The target was chorismate mutase from Lactobacillus, possibly a single domain of it.

Target sequence: MKTRELAALRGQIDEADRELVAALVKRYDIVRQVGTIKQAQGIAVYDPKREGQVLDKVARLAGRPEYAAAVKAVYQTIMDEAKKLEK

Starting minibinder sequence: SESLAEILYRLARSSLNAGDYDNAVYYSKQLVKLLSKSKDPEERKMLQVAAVILFDKDDDPDYDDIAKILKSN

Folding the sequences together gives this model.
């Protein structure tokens, strides 16, 4: 009984992981394309004010105060890695 | 004379450079509406710049639409 319940929960985590990774790859692809265009069109590449706005937005999207800090911490890393990919 | 697309593009770029991000976003959205189906290379360049402005400065960007614009270059 409990072994089947744990296996089902593991399956739900695996599905969530697939969704997370797919969304992350899509986000990084957009960031890379944006960086290429900014360079070609003489648009400033970096905006630290935007990072704070993104963190506030994702905390609100979580809709769960108990998850907000964790979501912001993960998104900080997502954006840090995105900067490395932009060039 | 200057086309509507060229006017909107100039306004989007000048607003961005002046730090007027609300207007930069507003004019960029108008460019996307106007040029979304254009095949003209110069209009495609304007459309790509609009997508970049929206990516950076729109509070609630349509990432699917932005991705489609950037893919079609």
């Amino acid at each position: 009984m409990k072994t089947r319940e744990l296996a089902a929960l593991r399956g739900q985590i695996d599905e969530a992981d697939r969704e997370l990774v797919a969304a992350l790859v899509k986000r990084y692809d957009i960031v890379r394309q944006v960086g290429t265009i900014k360079q070609a069109q003489g648009i400033a590449v970096y905006d630290p004010k935007r990072e704070g706005q993104v963190l506030d937005k994702v905390a609100r999207l979580a809709g769960r105060p108990e998850y907000a800090a964790a979501v912001k911490a993960v998104y900080q890393t997502i954006m840090d890695e995105a900067k490395k990919l932009e060039k | 004379s200057e086309s509507l697309a060229e006017i909107l593009y100039r306004l989007a770029r000048s607003s961005l450079n002046a730090g007027d991000y609300d207007n930069a976003v507003y004019y960029s959205k108008q460019l996307v509406k106007l040029l979304s189906k254009s095949k003209d290379p110069e209009e495609r360049k304007m459309l790509q710049v609009a997508a970049v402005i929206l990516f950076d400065k729109d509070d609630d960007p349509d990432y699917d639409d932005i991705a489609k614009i950037l893919k079609s270059n």

Nothing was measured in the lab: all structures and outcomes came from computational prediction.

## Asp58→Met

The binder substitution Asp58→Met was predicted to be harmless, but no help. In the template, at this point the starting design, this loop residue made a backbone hydrogen bond with target Arg50. Methionine only grazed that arginine, so the bond appeared dispensable. The template was kept.

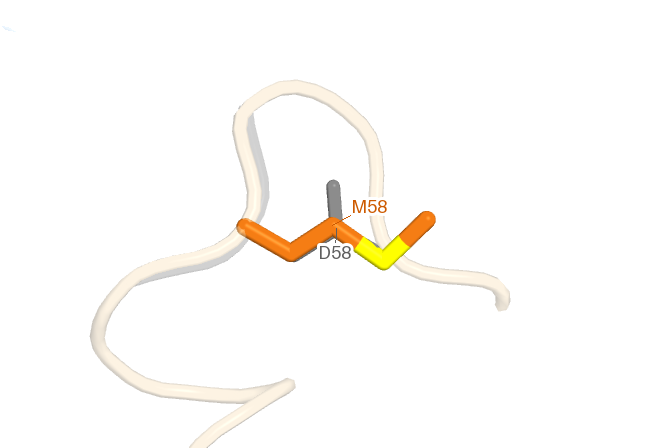
Asp58→Met, with no target residue near enough to draw; close-ups show old side chains in gray, new ones in orange and target residues in blue. Dashes in these pictures mark polar contacts in a single prediction; a bond that most other predictions lack is treated as absent in the text.

## Asp59→Glu, Ile66→Met and Leu70→Lys

Predicted affinity decreased with Asp59→Glu, Ile66→Met and Leu70→Lys, and the mutant could not be placed confidently. Binder Asp59 and Ile66 had made only marginal contacts, whereas Leu70, in helix 4, had rested against target Gln33 and Ile37. A charge beside that isoleucine may have been costly, though the substitutions were not separated.

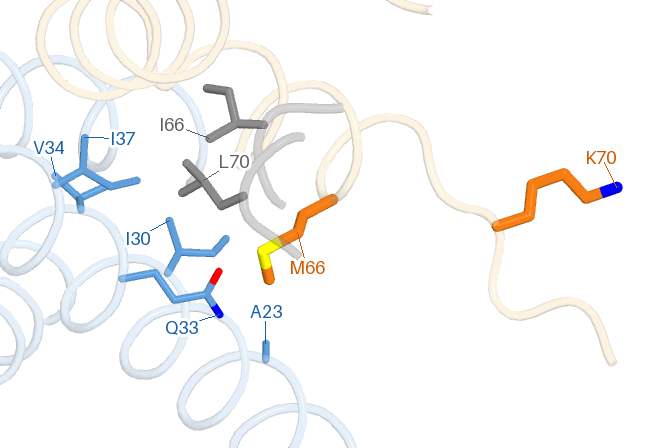
Leu70→Lys and Ile66→Met, overlaid on the template's pose, with target Ala23, Ile30, Gln33, Val34 and Ile37.

## Gln48→His, Phe55→Leu and Asp59→Glu

The calculation strongly disfavored Gln48→His, Phe55→Leu and Asp59→Glu, and gave no reliable binding arrangement. In the template's helix 3, Gln48 lay against target Ile37, and Phe55 covered target Ile30, Val31 and Val34. Leucine, although hydrophobic, lacks a broad ring to span such a patch, making it a plausible but unproven culprit.

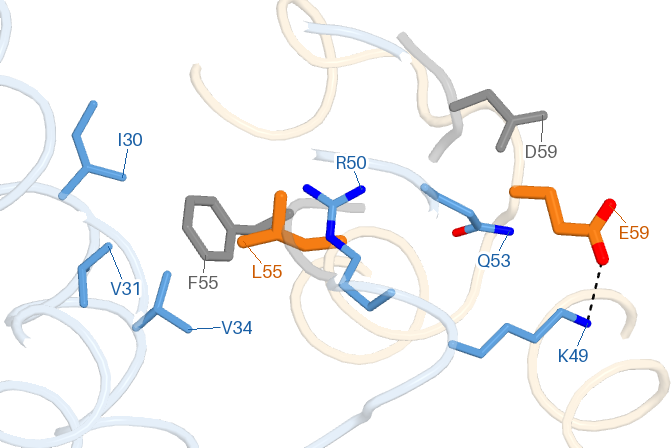
Phe55→Leu and Asp59→Glu, with target Ile30, Val31, Val34, Lys49, Arg50 and Gln53.

## Asp65→Leu

Asp65→Leu left computed binding essentially unchanged. Neither side chain at this helix 4 position touched the target consistently, so the added hydrophobic surface presumably had nothing to bury itself against. The substitution was not retained.

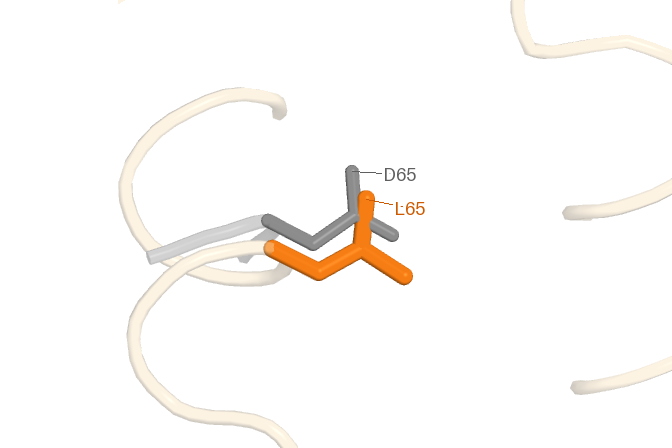
Asp65→Leu, with no target residue within drawing range.

## Phe55→Leu and Asp56→Asn

With Phe55→Leu and Asp56→Asn, computed binding went down sharply, and the mutant's position became uncertain. Besides removing the aromatic ring, the pair neutralized binder Asp56, which had formed a salt bridge with target Lys38. Asparagine keeps the shape of aspartate but not its charge. Either loss, or both, could have been responsible.

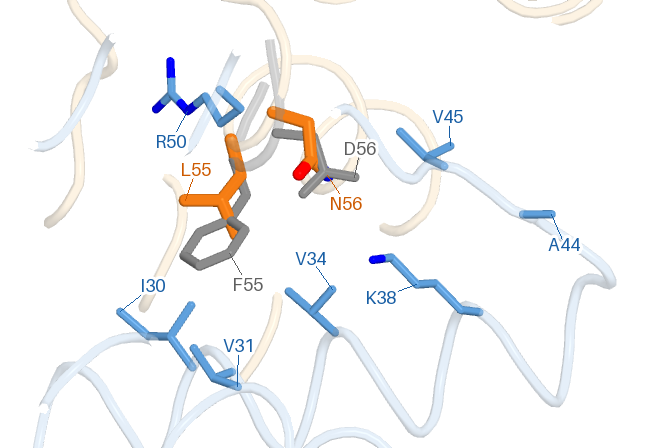
Phe55→Leu and Asp56→Asn, with target Ile30, Val31, Val34, Lys38, Ala44, Val45 and Arg50.

## Gln48→Ala

The calculation was indifferent to Gln48→Ala. Glutamine had leaned on target Ile37, which the short alanine hardly reached, so that contact seemed to contribute little. The starting design remained the template.

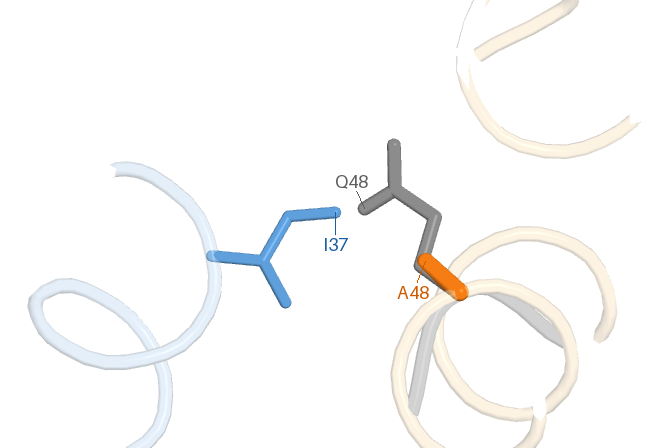
Gln48→Ala beside target Ile37.

## Tyr9→Gln, Phe55→Ala and Asp59→Glu

The mutant carrying Tyr9→Gln, Phe55→Ala and Asp59→Glu was expected to be a weaker binder, and no dependable complex emerged. Binder Tyr9, in helix 1, had merely brushed target Gln41, so losing the Phe55 ring was the likelier cause. Yet this mutant fell less than those with Leu55, which side-chain size alone could not explain.

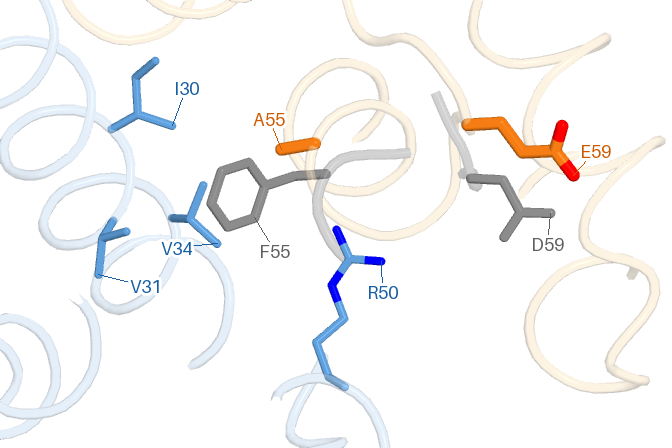
Phe55→Ala and Asp59→Glu, with target Ile30, Val31, Val34 and Arg50.

## Lys57→Tyr and Pro61→Ala

Predicted affinity increased greatly with Lys57→Tyr and Pro61→Ala. Binder Lys57, in helix 3, had formed a salt bridge with target Asp47. Tyrosine instead packed against target Tyr46 and Arg50, hydrogen-bonded to the backbone of Asp47, and made a backbone hydrogen bond with Arg50. In the binder's loop, Pro61 had skimmed target Arg50 and Lys57, while alanine made no lasting contact.

Other binder residues changed partners too. Tyr21 gained packing and a hydrogen bond with target Asp47, and Asp59 gained a salt bridge with target Arg50. Binder Asp58 lost its bond to that arginine, and Asp60 its salt bridge with target Lys57.

Tyrosine may have suited a site offering both flat surfaces and polar partners, while removing proline may have let the loop resettle. Neither was tested alone, and both entered the new template.

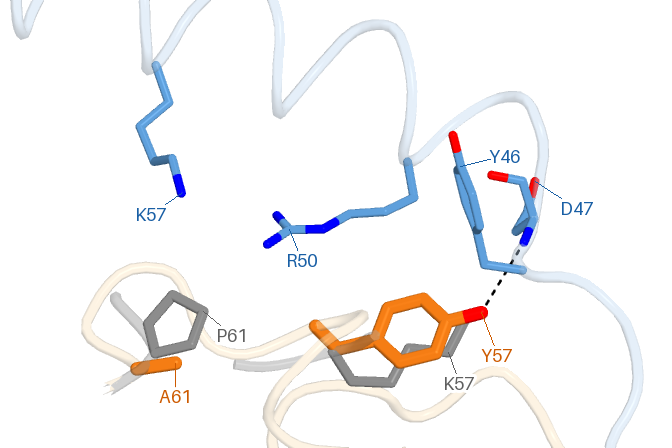
Lys57→Tyr and Pro61→Ala, with target Tyr46, Asp47, Arg50 and Lys57.

## Lys45→Gly and Asp59→Glu

Lys45→Gly with Asp59→Glu was predicted to be harmful. Glycine gave up a faint contact with target Gln41 and may have loosened helix 3. Binder Asp59 had paired with target Arg50 and rested on target Lys57, but glutamate showed only a backbone hydrogen bond with that lysine. Its extra length perhaps misplaced the charge. Binder Tyr57 gained packing on target Asp47, while binder Tyr63 came away from target Ile30.

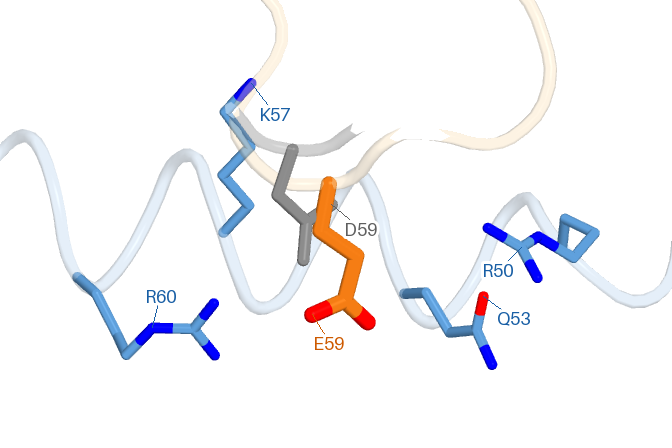
Asp59→Glu, with target Arg50, Gln53, Lys57 and Arg60.

## Ile66→Val

Computed binding went down with Ile66→Val. The isoleucine in helix 4 had only just reached target Ile30, and the shorter valine made no consistent contact. Binder Tyr63 also lost its packing on that target residue, suggesting that Ile66 helped support its neighbor.

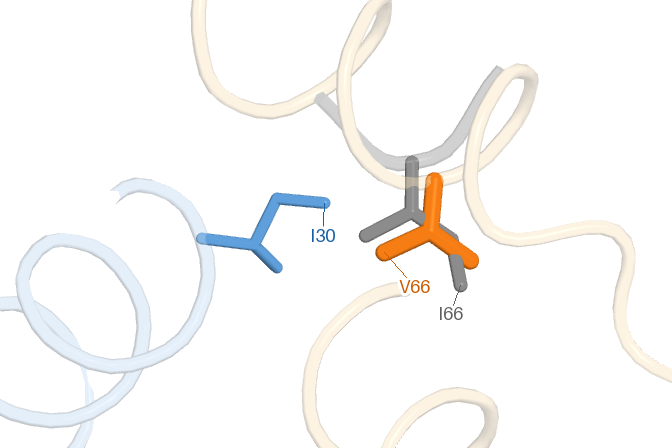
Ile66→Val near target Ile30.

## Asp59→Arg

Asp59→Arg was disfavored by the calculation. The salt bridge with target Arg50 vanished, and the new arginine only grazed target Gln53 and Lys57. Binder Asp56 lost its backbone hydrogen bond with target Arg50, and binder Tyr63 again left target Ile30. A positive charge probably fitted poorly among these basic residues. The loop seemed to need a short acidic side chain here.

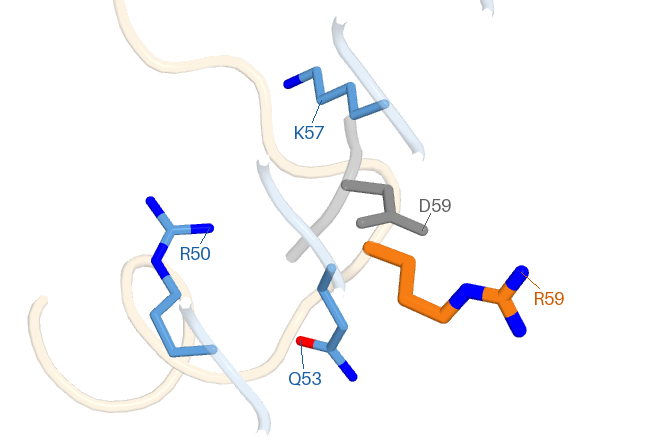
Asp59→Arg, with target Arg50, Gln53 and Lys57.

## Lys45→Pro, Phe55→Leu and Asp59→Ala

Lys45→Pro, Phe55→Leu and Asp59→Ala gave a mutant expected to be a much weaker binder. Leucine retained target Val34 but not Ile30 or Val31, and alanine could not form the salt bridge with target Arg50. Proline touched target Gln41 as lightly as lysine had, but may have strained helix 3. Binder Tyr63 and Leu70 also lost their packing on target Ile30 and Gln33, respectively. The blame could not be assigned to any single substitution.

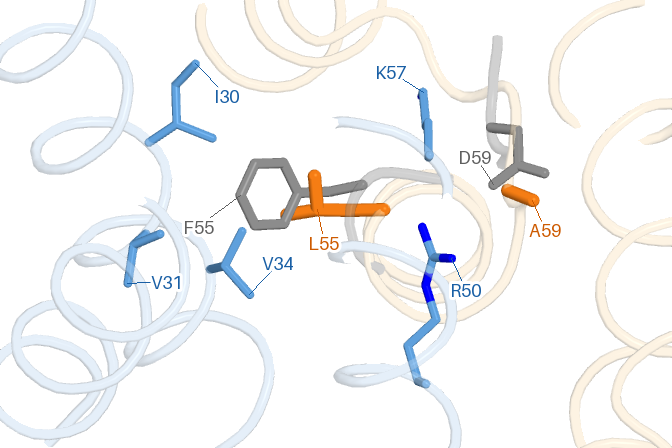
Phe55→Leu and Asp59→Ala, with target Ile30, Val31, Val34, Arg50 and Lys57.

## Tyr21→Phe and Ala67→Glu

For Tyr21→Phe with Ala67→Glu, predicted affinity decreased. Without the hydroxyl, binder position 21 in helix 2 lost its hydrogen bond and most of its contact with target Asp47. Binder Glu67 stayed against target Ile30 and added a salt bridge with target Lys26, while binder Asp59 stopped packing on target Lys57. The missing hydroxyl may have outweighed the new salt bridge, or the charge may have been unwelcome beside an isoleucine.

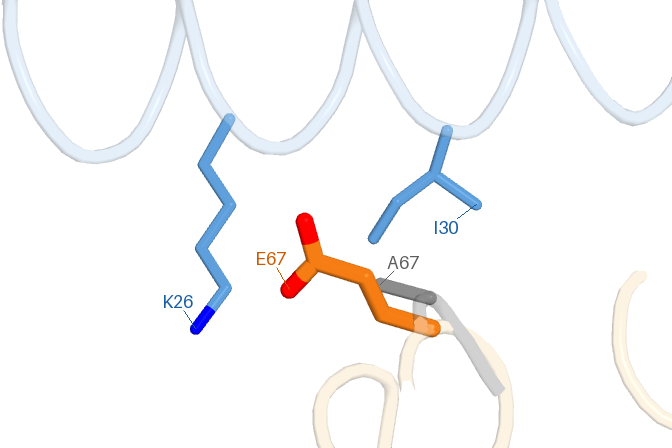
Ala67→Glu, with target Lys26 and Ile30.

## Arg13→Trp, Leu47→Tyr and Gln48→Lys

The combination of Arg13→Trp, Leu47→Tyr and Gln48→Lys was predicted to be helpful. In binder helix 1, arginine's hydrogen bond to the backbone of target Gln41 gave way to tryptophan packing on target Ile43. Binder position 47 still had no steady partner, and Lys48 lay against target Ile37 as glutamine had. Binder Tyr21 shifted its packing from target Asp47 to Lys49, Arg50 and Gln53.

Covering a hydrophobic loop residue with a large ring was a reasonable explanation, although the tryptophan was never tested alone. All three substitutions were carried into the template.

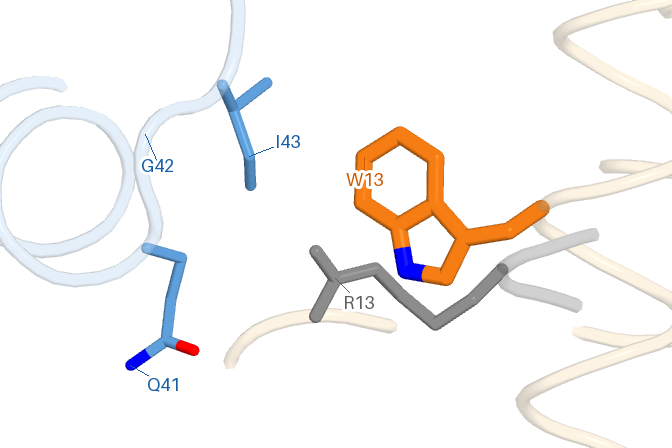
Arg13→Trp, with target Gln41, Gly42 and Ile43.

## Gly19→Glu, Asp56→Trp and Tyr57→Asp

Gly19→Glu, Asp56→Trp and Tyr57→Asp were heavily disfavored by the calculation, which found no convincing placement for the mutant. Binder Gly19, in a loop, had scarcely touched target Lys49. Replacing binder Asp56 removed a like charge near target Glu86, but also the salt bridge partner of target Lys38. Binder Tyr57 had hydrogen-bonded to target Asp47 and packed against it and Arg50. Aspartate there would have lost the ring and probably repelled that acidic residue.

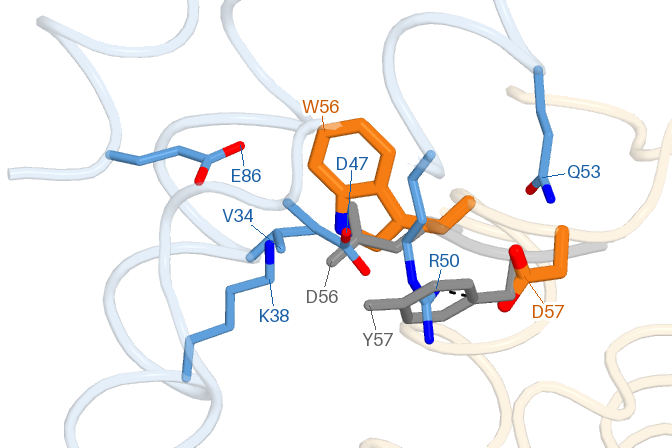
Asp56→Trp and Tyr57→Asp, with target Val34, Lys38, Asp47, Arg50, Gln53 and Glu86.

## Lys45→Ile

Computed binding went up with Lys45→Ile. The lysine in helix 3 had made only glancing contact with target Gln41, whereas isoleucine packed against it. A branched hydrophobic side chain probably offered a firmer surface than flexible lysine, without the helix-disrupting tendencies of glycine or proline. The substitution was kept.

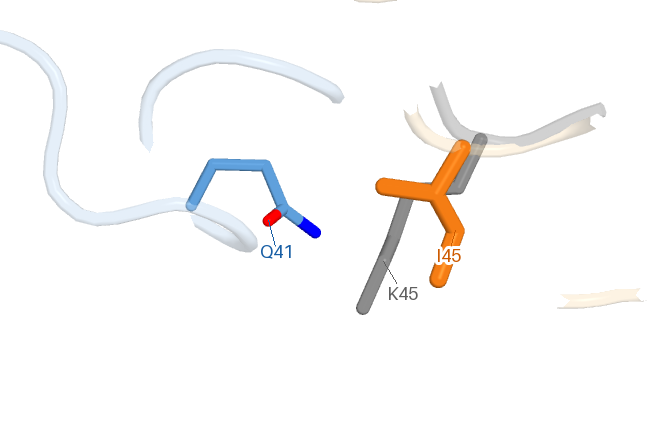
Lys45→Ile beside target Gln41.

## The resulting design

The best design combined Arg13→Trp, Lys45→Ile, Leu47→Tyr, Gln48→Lys, Lys57→Tyr and Pro61→Ala. Its interface was modelled with confidence, and it was expected to be a much stronger binder than the starting design.

Final sequence: SESLAEILYRLAWSSLNAGDYDNAVYYSKQLVKLLSKSKDPEERIMYKVAAVILFDYDDDADYDDIAKILKSN

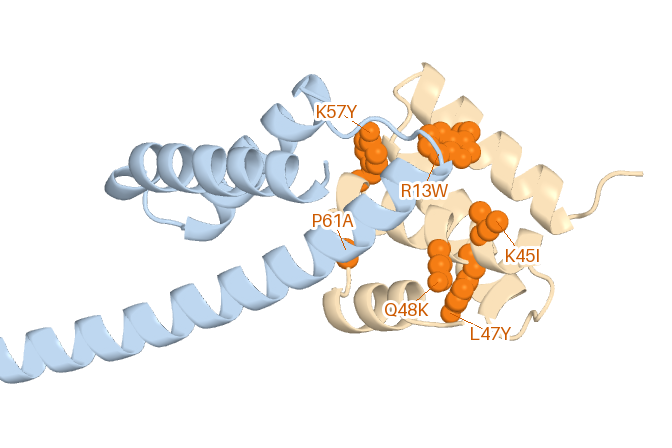
The final complex, with the target in pale blue, the binder in pale orange and the side chains changed from the start as orange spheres.

## What the predictions favored

The predictions favored nonpolar cover for the target helix bearing Ile30, Val31, Val34 and Ile37. Binder Phe55 and Val52 supplied it, flanked by Tyr63, Ala67 and Leu70, with Ile66 apparently in support. Around target Gln41 and Ile43, the favored design presented the hydrophobic binder residues Ile45, Val49 and Trp13.

Near target Asp47 and Arg50, the predictions favored tyrosines at binder positions 21 and 57, able both to pack and to hydrogen-bond. Binder Asp56, Asp59 and Asp64 complemented target Lys38, Arg50 and Lys26, respectively.

The clearest things to avoid were a positive charge at binder position 59 and shortening Ile66 to valine. Mutants that replaced binder Phe55, Asp56, Leu70 or either of those tyrosines, or put glycine or proline at position 45, were also disfavored, though always with other substitutions present. Binder positions 48, 58 and 65 tolerated the single substitutions tried in the starting design, without predicted gain.